User: The target is a DUF1737 domain-containing protein from Paracoccaceae.

Target sequence: MSKIYRFLSEDDTSVFCHKVSDALAKGWELYGSPTQTFDPVKGIMRCGQSVTKDVDAPYTPDMKLGAQ

Starting minibinder: MSRSEIADAVQRRVDRFWDDLADRLDAMEASGSSGTLSDAMRGAEATTVDDLAALWARLSGEQRELAAISVRFEFGPNTRLAESTVRRVEAS

Computed backbone of the complex, before any changes:
């Protein structure tokens, strides 16, 4: 059993709320605090939220140590 | 492509990376495959590099600079993954 990770990123609008809610409905869990960060390409504020989920994929220590 | 169009195109491809990773892990679980999380990550990363390279091919040099900034932005705190991705795309 392993945890997988995803970073949800979206414009600072209600679309972000829907993106997070959809992930929660699919079994993802919130990880840490949300962020607001300036997007220098679009010139607007964006919201972010890390989420995790448990999966039954085998774990390999070599990849975890090098990739993380 | 405008700055916003570039950023949106990058966002869609990074979103697909996460979807692809989840799909690969679900497929391994459903089939009882002996694949690993590392194998799924490597596969999703490679597919995403190819996907972004196809985008890069349609961009000017100036637009590629904006796209690289967007990749680094869209991965959020995953800065090593973002830098590896940009490096691989620009080398392709």
């Amino acid at each position: 059993m392993s945890k997988i990770y995803r970073f949800l990123s979206e414009d600072d609008t209600s679309v972000f709320c829907h993106k997070v809610s959809d992930a929660l409905a699919k079994g993802w869990e919130l990880y840490g605090s949300p962020t607001q960060t300036f997007d220098p390409v679009k010139g607007i504020m964006r919201c972010g939220q890390s989420v995790t989920k448990d999966v039954d994929a085998p774990y390999t220590p070599d990849m975890k140590l090098g990739a993380q | 492509m405008s700055r916003s169009e570039i950023a949106d195109a990058v966002q869609r491809r990074v979103d697909r990376f996460w979807d692809d990773l989840a799909d690969r892990l679900d497929a391994m679980e459903a089939s009882g495959s002996s694949g690993t999380l590392s194998d799924a990550m490597r596969g999703a990363e490679a597919t995403t590099v190819d996907d972004l390279a196809a985008l890069w091919a349609r961009l000017s040099g100036e637009q590629r600079e904006l796209a690289a900034i967007s990749v680094r932005f869209e991965f959020g705190p995953n800065t090593r993954l973002a830098e590896s991705t940009v490096r691989r795309v620009e080398a392709s």

Reply: All structures and outcomes here are computational predictions, judged at the binding interface rather than measured.

User: Does the binder's R3A mutant retain less affinity than the starting template?

Reply: Yes, it is predicted to retain far less. Arg3, in helix 1, hydrogen-bonds to the backbone of target Pro40 and Val41 and rests against Val41. Alanine only grazes Val41, so the lost hold on this loop probably explains the drop.

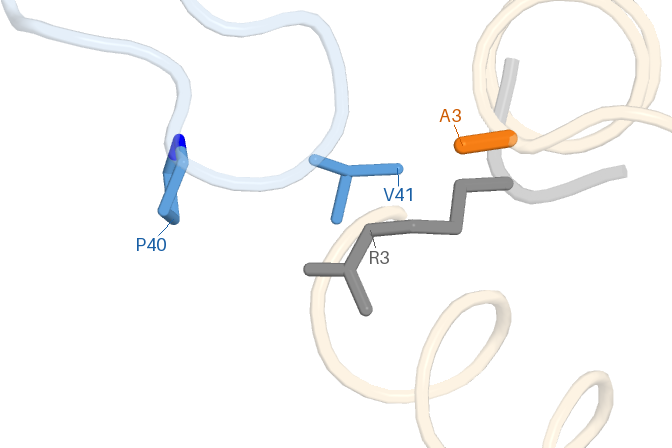
R3A beside target Pro40 and Val41, with the old side chain gray, the new one orange and target residues blue. These views use one predicted model apiece and draw its polar contacts as dashes; only those that persist from model to model count as bonds in the text.

User: Predict the direction in which E29D shifts affinity.

Reply: Downward; affinity likely drops. Both acids at this helix 1 position sit near target Asp56, so shortening the side chain leaves like charges together. The contacts don't explain why aspartate fares worse.

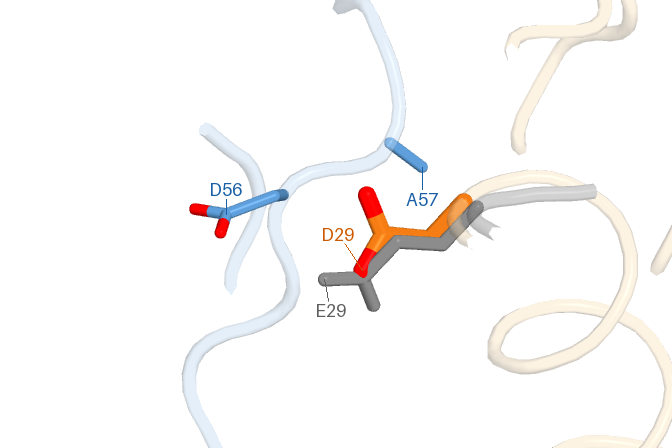
E29D near target Asp56 and Ala57.

User: Tell me if A22E compromises binding.

Reply: It doesn't; it is predicted to strengthen it. Ala22 in helix 1 has no lasting contact, whereas glutamate forms a salt bridge with target Lys53 and both touches and hydrogen-bonds to target Trp28. Its reach and charge seem to suit this patch. A22E joins the template.

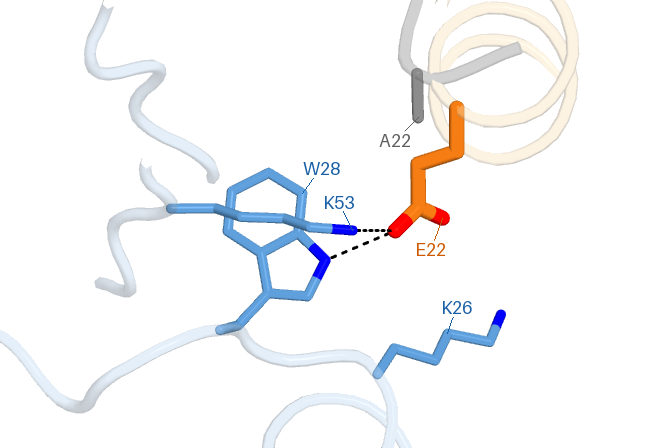
A22E with target Lys26, Trp28 and Lys53.

User: In which direction does E74Q push binding?

Reply: Sharply downward, in the prediction. Glu74 in helix 3 hydrogen-bonds to target Ser9 and pairs with target Arg46, while neutral glutamine only brushes them. In this template, those losses apparently outweigh any relief from repulsion by target Asp39.

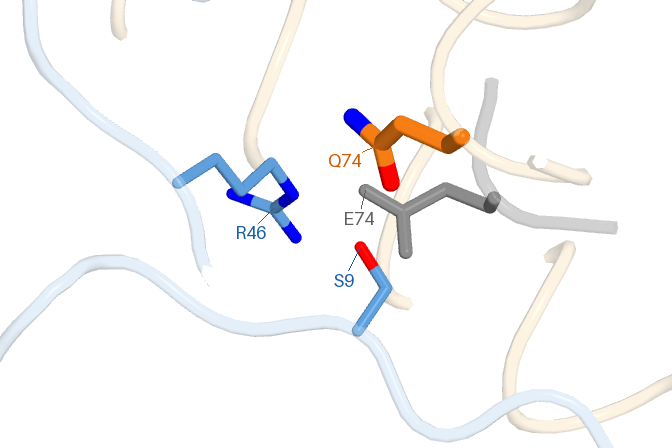
E74Q with target Ser9 and Arg46.

User: Is binding enhanced by L25F, D39L, F73Q and N78G together?

Reply: No, predicted binding is greatly diminished, and no reliable complex emerges. In the template, Leu25 touches target Val55, Phe73 lies against target Thr37, Asp39 and Arg46, and Asn78 bonds to the backbone of target Tyr5. The binder's own Asp39 has no steady partner. No single mutation can be blamed.

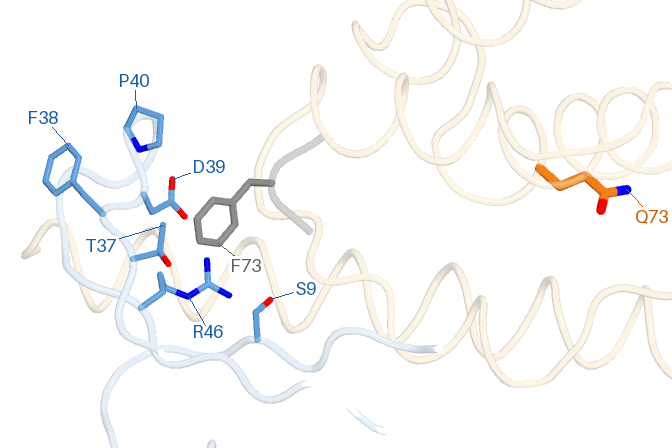
F73Q overlaid on the template's pose, near target Thr37, Asp39 and Arg46.

User: Does the Q11R, D19N, E22R, L66R mutant retain less affinity than the template?

Reply: Yes, far less is expected, and its placement is uncertain. It replaces the partners of target Ser9 and Glu10 (Gln11), Lys26 (Asp19), Lys53 (Glu22) and Val41 (Leu66). Arginine facing target Lys53 could be repelled, though that effect isn't isolated.

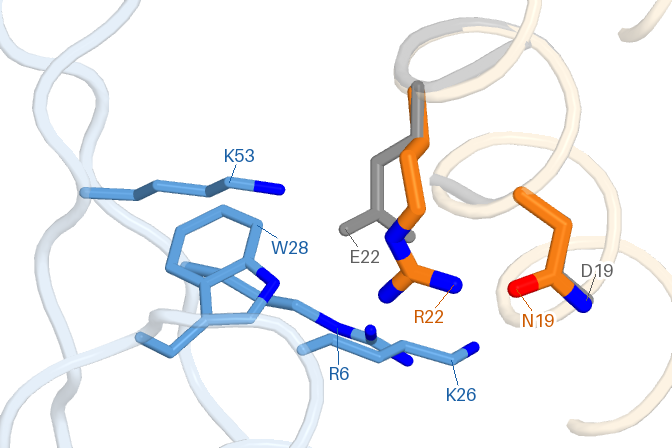
E22R and D19N overlaid on the template's pose, near target Arg6, Lys26, Trp28 and Lys53.

User: Predict how Q11S shifts affinity.

Reply: Downward; affinity likely drops. Gln11 in helix 1 hydrogen-bonds to target Glu10 and the backbone of target Ser9. Serine seems too short to keep those bonds and here only skims target Arg46.

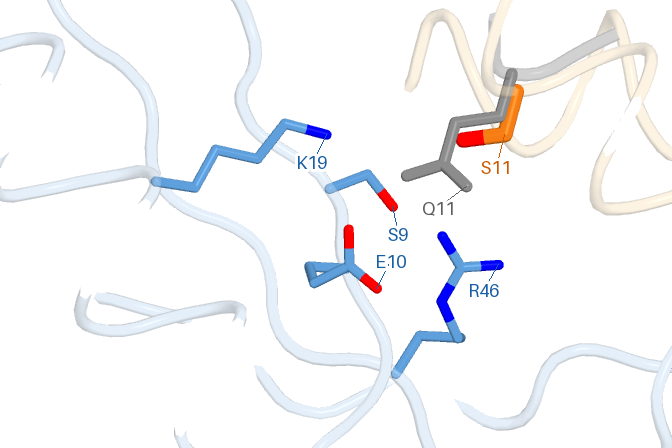
Q11S with target Ser9, Glu10 and Arg46.

User: Tell me if S4A, E22L and F73V compromise binding.

Reply: Yes, modelled binding is compromised. Leu22 still touches target Trp28 but loses the hydrogen bond and the bridge to target Lys53. Val73 keeps target Asp39 while losing Thr37 and Arg46. Either loss could matter; binder position 4 hardly meets target Lys42 before or after.

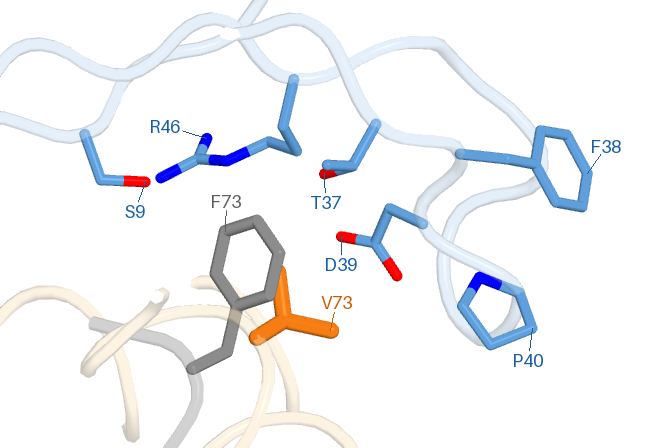
F73V with target Thr37, Asp39 and Arg46.

User: In which direction do R42E, S70T, F73L and N78L push binding?

Reply: Steeply downward, as computed. Leu78, in a binder loop, loses the hydrogen bond to target Tyr5, and Leu73 loses contact with target Arg46. Binder Gln11 also gives up its hydrogen bonds, while binder positions 42 and 70 make little or no contact either way. The lost polar bonds may contribute.

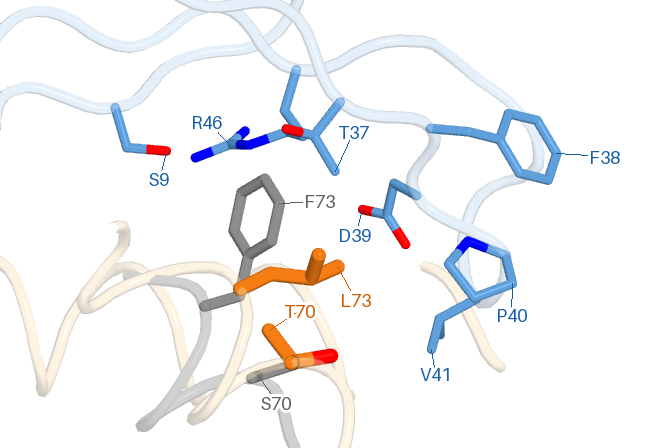
F73L and S70T with target Thr37, Asp39, Val41 and Arg46.

User: Is binding enhanced by L37I, R42Y and F73E?

Reply: No, it is predicted to be much diminished, with no dependable pose. In helix 2, the template's Leu37 touches target Ile4 and shares a backbone hydrogen bond with target Pro58, while Arg42 has no steady contact. Glu73 would put an acid near target Asp39, one possible cause.

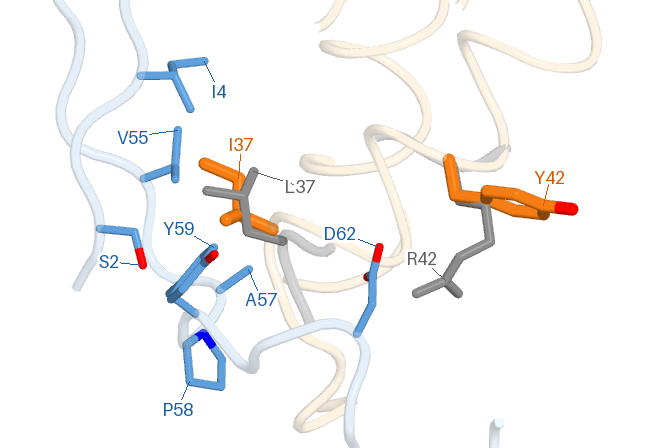
L37I and R42Y overlaid on the template's pose, near target Ile4, Val55 and Pro58.

User: Does the E29K mutant retain less affinity than the template?

Reply: No, it is predicted to hold more. Lys29 makes no steady contact here, so the gain plausibly comes from removing a negative charge beside target Asp56. Binder Leu37 also picks up target Val55. E29K is carried forward.

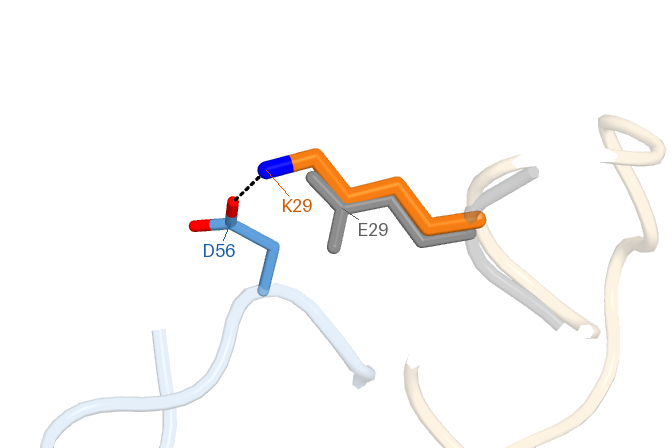
E29K near target Asp56.

User: Predict how L25I, L66D, F73L and E74Q shift affinity.

Reply: Upward; affinity likely rises. The binder repositions, and residue 25 trades target Val55 for Ile4. Asp66 keeps target Val41, Leu73 keeps target Thr37, Asp39 and Arg46, and Gln74 lies against that arginine without a salt bridge. Binder Gln11, Trp18 and Asp19 gain contacts with target Arg46, Phe7 and Arg6, respectively, though a few others disappear. The new pose may explain why E74Q, harmful alone, is tolerated. All four enter the template.

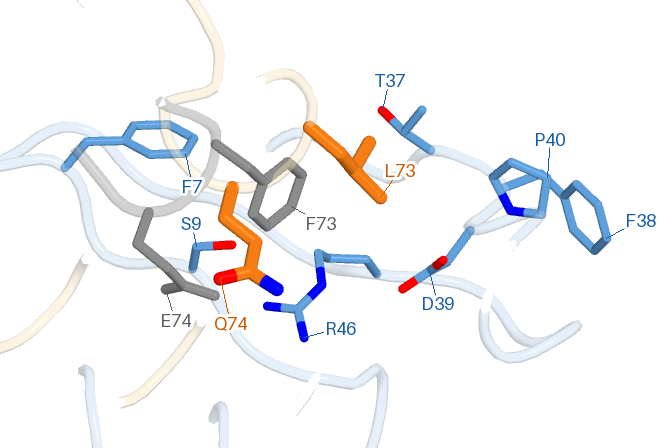
F73L and E74Q with target Ser9, Thr37, Asp39 and Arg46.

User: Tell me if Q11E, L37K and L73H compromise binding.

Reply: Yes, severely, according to the prediction. Glu11 bridges to target Lys19 and Arg46, Lys37 gains hydrogen bonds to target Ser2 and Lys3, and His73 bonds to target Thr37. However, Glu11 also sits near target Glu10 and Asp11, and His73 loses target Arg46. Repulsion and lost packing may outweigh the added bonds.

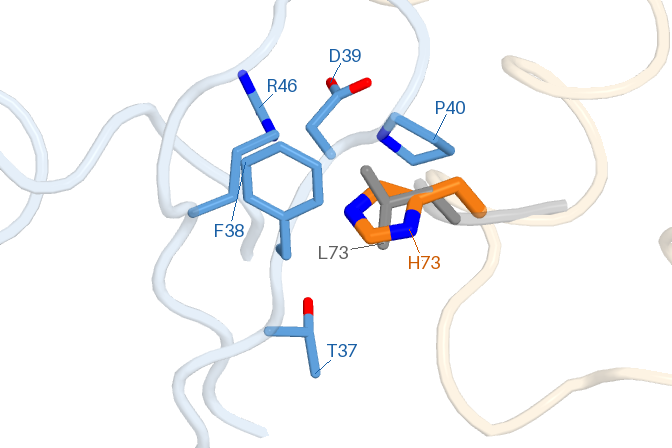
L73H with target Thr37, Asp39, Pro40 and Arg46.

User: In which direction do Q11S, E62P and T79V push binding?

Reply: Nowhere; predicted binding stays about the same. In a shifted pose, Ser11 keeps the hydrogen bond to target Arg46 but loses target Glu10. Binder positions 62 and 79, in helices 3 and 4, still lack steady contacts. The template is unchanged.

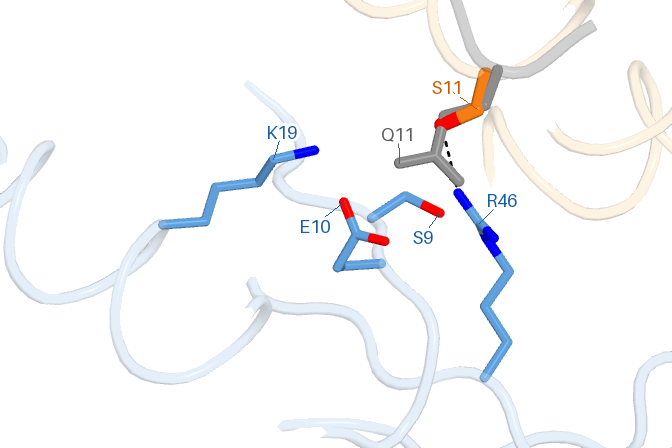
Q11S with target Glu10, Lys19 and Arg46.

User: Is binding enhanced by R3M, S4F, D15N and S38G?

Reply: No, it is expected to be far weaker, and the pose is unresolved. Methionine cannot replace Arg3's hydrogen bond to target Pro40, nor asparagine Asp15's salt bridge to target Lys19. Both are plausible causes, since binder Ser4 and Ser38 make little or no contact.

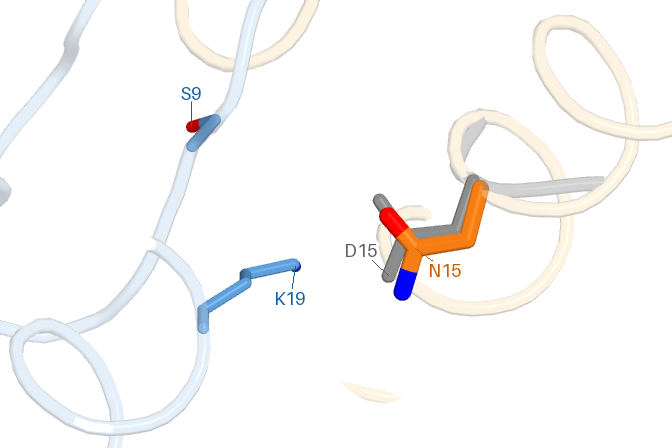
D15N overlaid on the template's pose, near target Ser9 and Lys19.

User: Does the E22V mutant retain less affinity than the template?

Reply: Yes, far less in the prediction. Glu22 now bridges to target Arg6 and Lys53. Valine rests against target Ile4 and Trp28, but nonpolar contact apparently cannot replace that charge pairing.

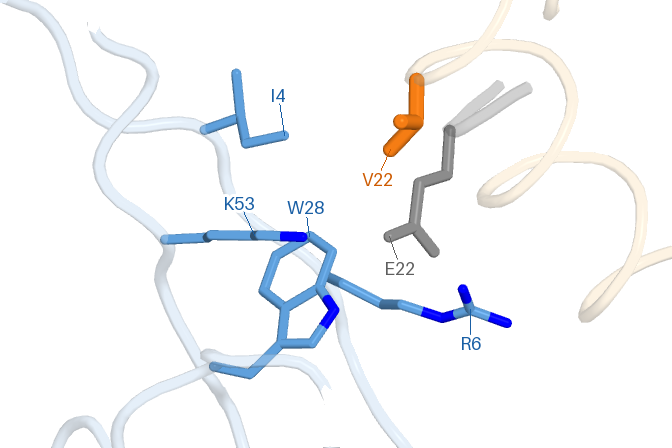
E22V with target Ile4, Arg6, Trp28 and Lys53.

User: Predict how Q11S, S34G and L37D shift affinity.

Reply: Upward; affinity likely rises. The pose shifts, Ser11 keeps target Arg46 but loses target Glu10, and binder Asn78 gains a hydrogen bond to target Tyr5. Binder positions 34, in a loop, and 37 have no steady contact before or after, so the contacts explain little and no one mutation earns the credit. All three join the template.

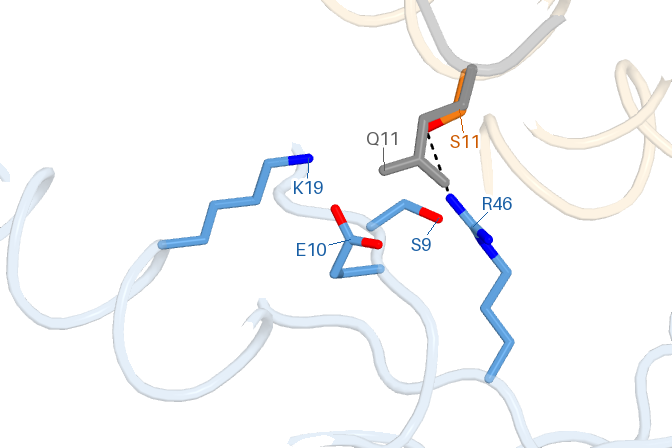
Q11S with target Ser9, Glu10, Lys19 and Arg46.

User: Tell me if R3M, S31F and I69L compromise binding.

Reply: Yes, predicted binding is badly compromised, with no trustworthy placement. The template's Arg3 and Ile69 both lean on target Val41, and Ile69 also on target Pro40, whereas binder Ser31 has no steady partner. Disturbed packing around that loop is a possible cause.

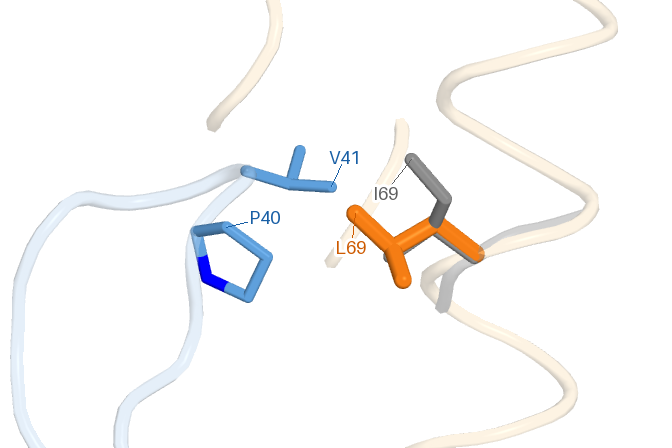
I69L overlaid on the template's pose, near target Pro40 and Val41.

User: Which design comes out best overall?

Reply: The template carrying Q11S, A22E, L25I, E29K, S34G, L37D, L66D, F73L and E74Q. It is predicted to bind far better than the start, with a confidently modelled interface.

Final sequence: MSRSEIADAVSRRVDRFWDDLEDRIDAMKASGSGGTDSDAMRGAEATTVDDLAALWARLSGEQREDAAISVRLQFGPNTRLAESTVRRVEAS

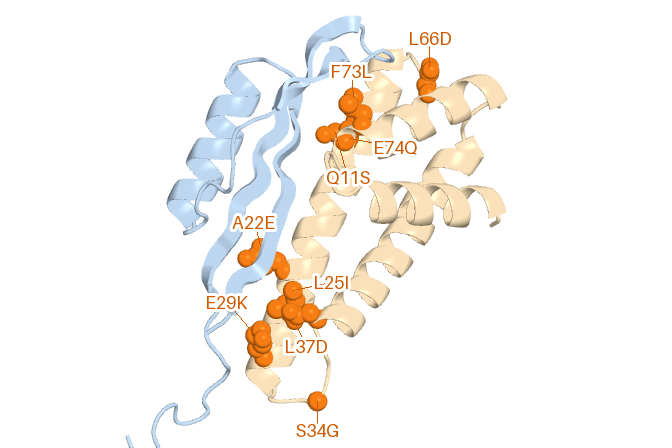
The final complex, with the target pale blue, the binder pale orange and side chains that differ from the start as orange spheres.

User: What does this target want from a binder?

Reply: From single mutations, the predictions favor glutamate at binder position 22, facing target Arg6 and Lys53, arginine at 3 against the target's Val41 loop, and lysine rather than an acid at 29.

Other preferences rest on contacts or combined mutations. Binder Trp18 covers target Tyr5, Arg6 and Phe7, while binder Asp8, Asp15 and Asp19 pair with target Lys42, Lys19 and Arg6, respectively. Nonpolar Ile25 and Ile69 meet target Ile4 and the Val41 loop. Leucine or phenylalanine at 73 suits target Thr37, Asp39 and Arg46, and Asn78 offers target Tyr5 a hydrogen bond.

The predictions argue against trimming Arg3, making position 22 nonpolar and, more tentatively, putting small or polar residues at 73. Q11S and E74Q each lose alone yet appear in improved combinations, so they are favored only with suitable accompanying mutations.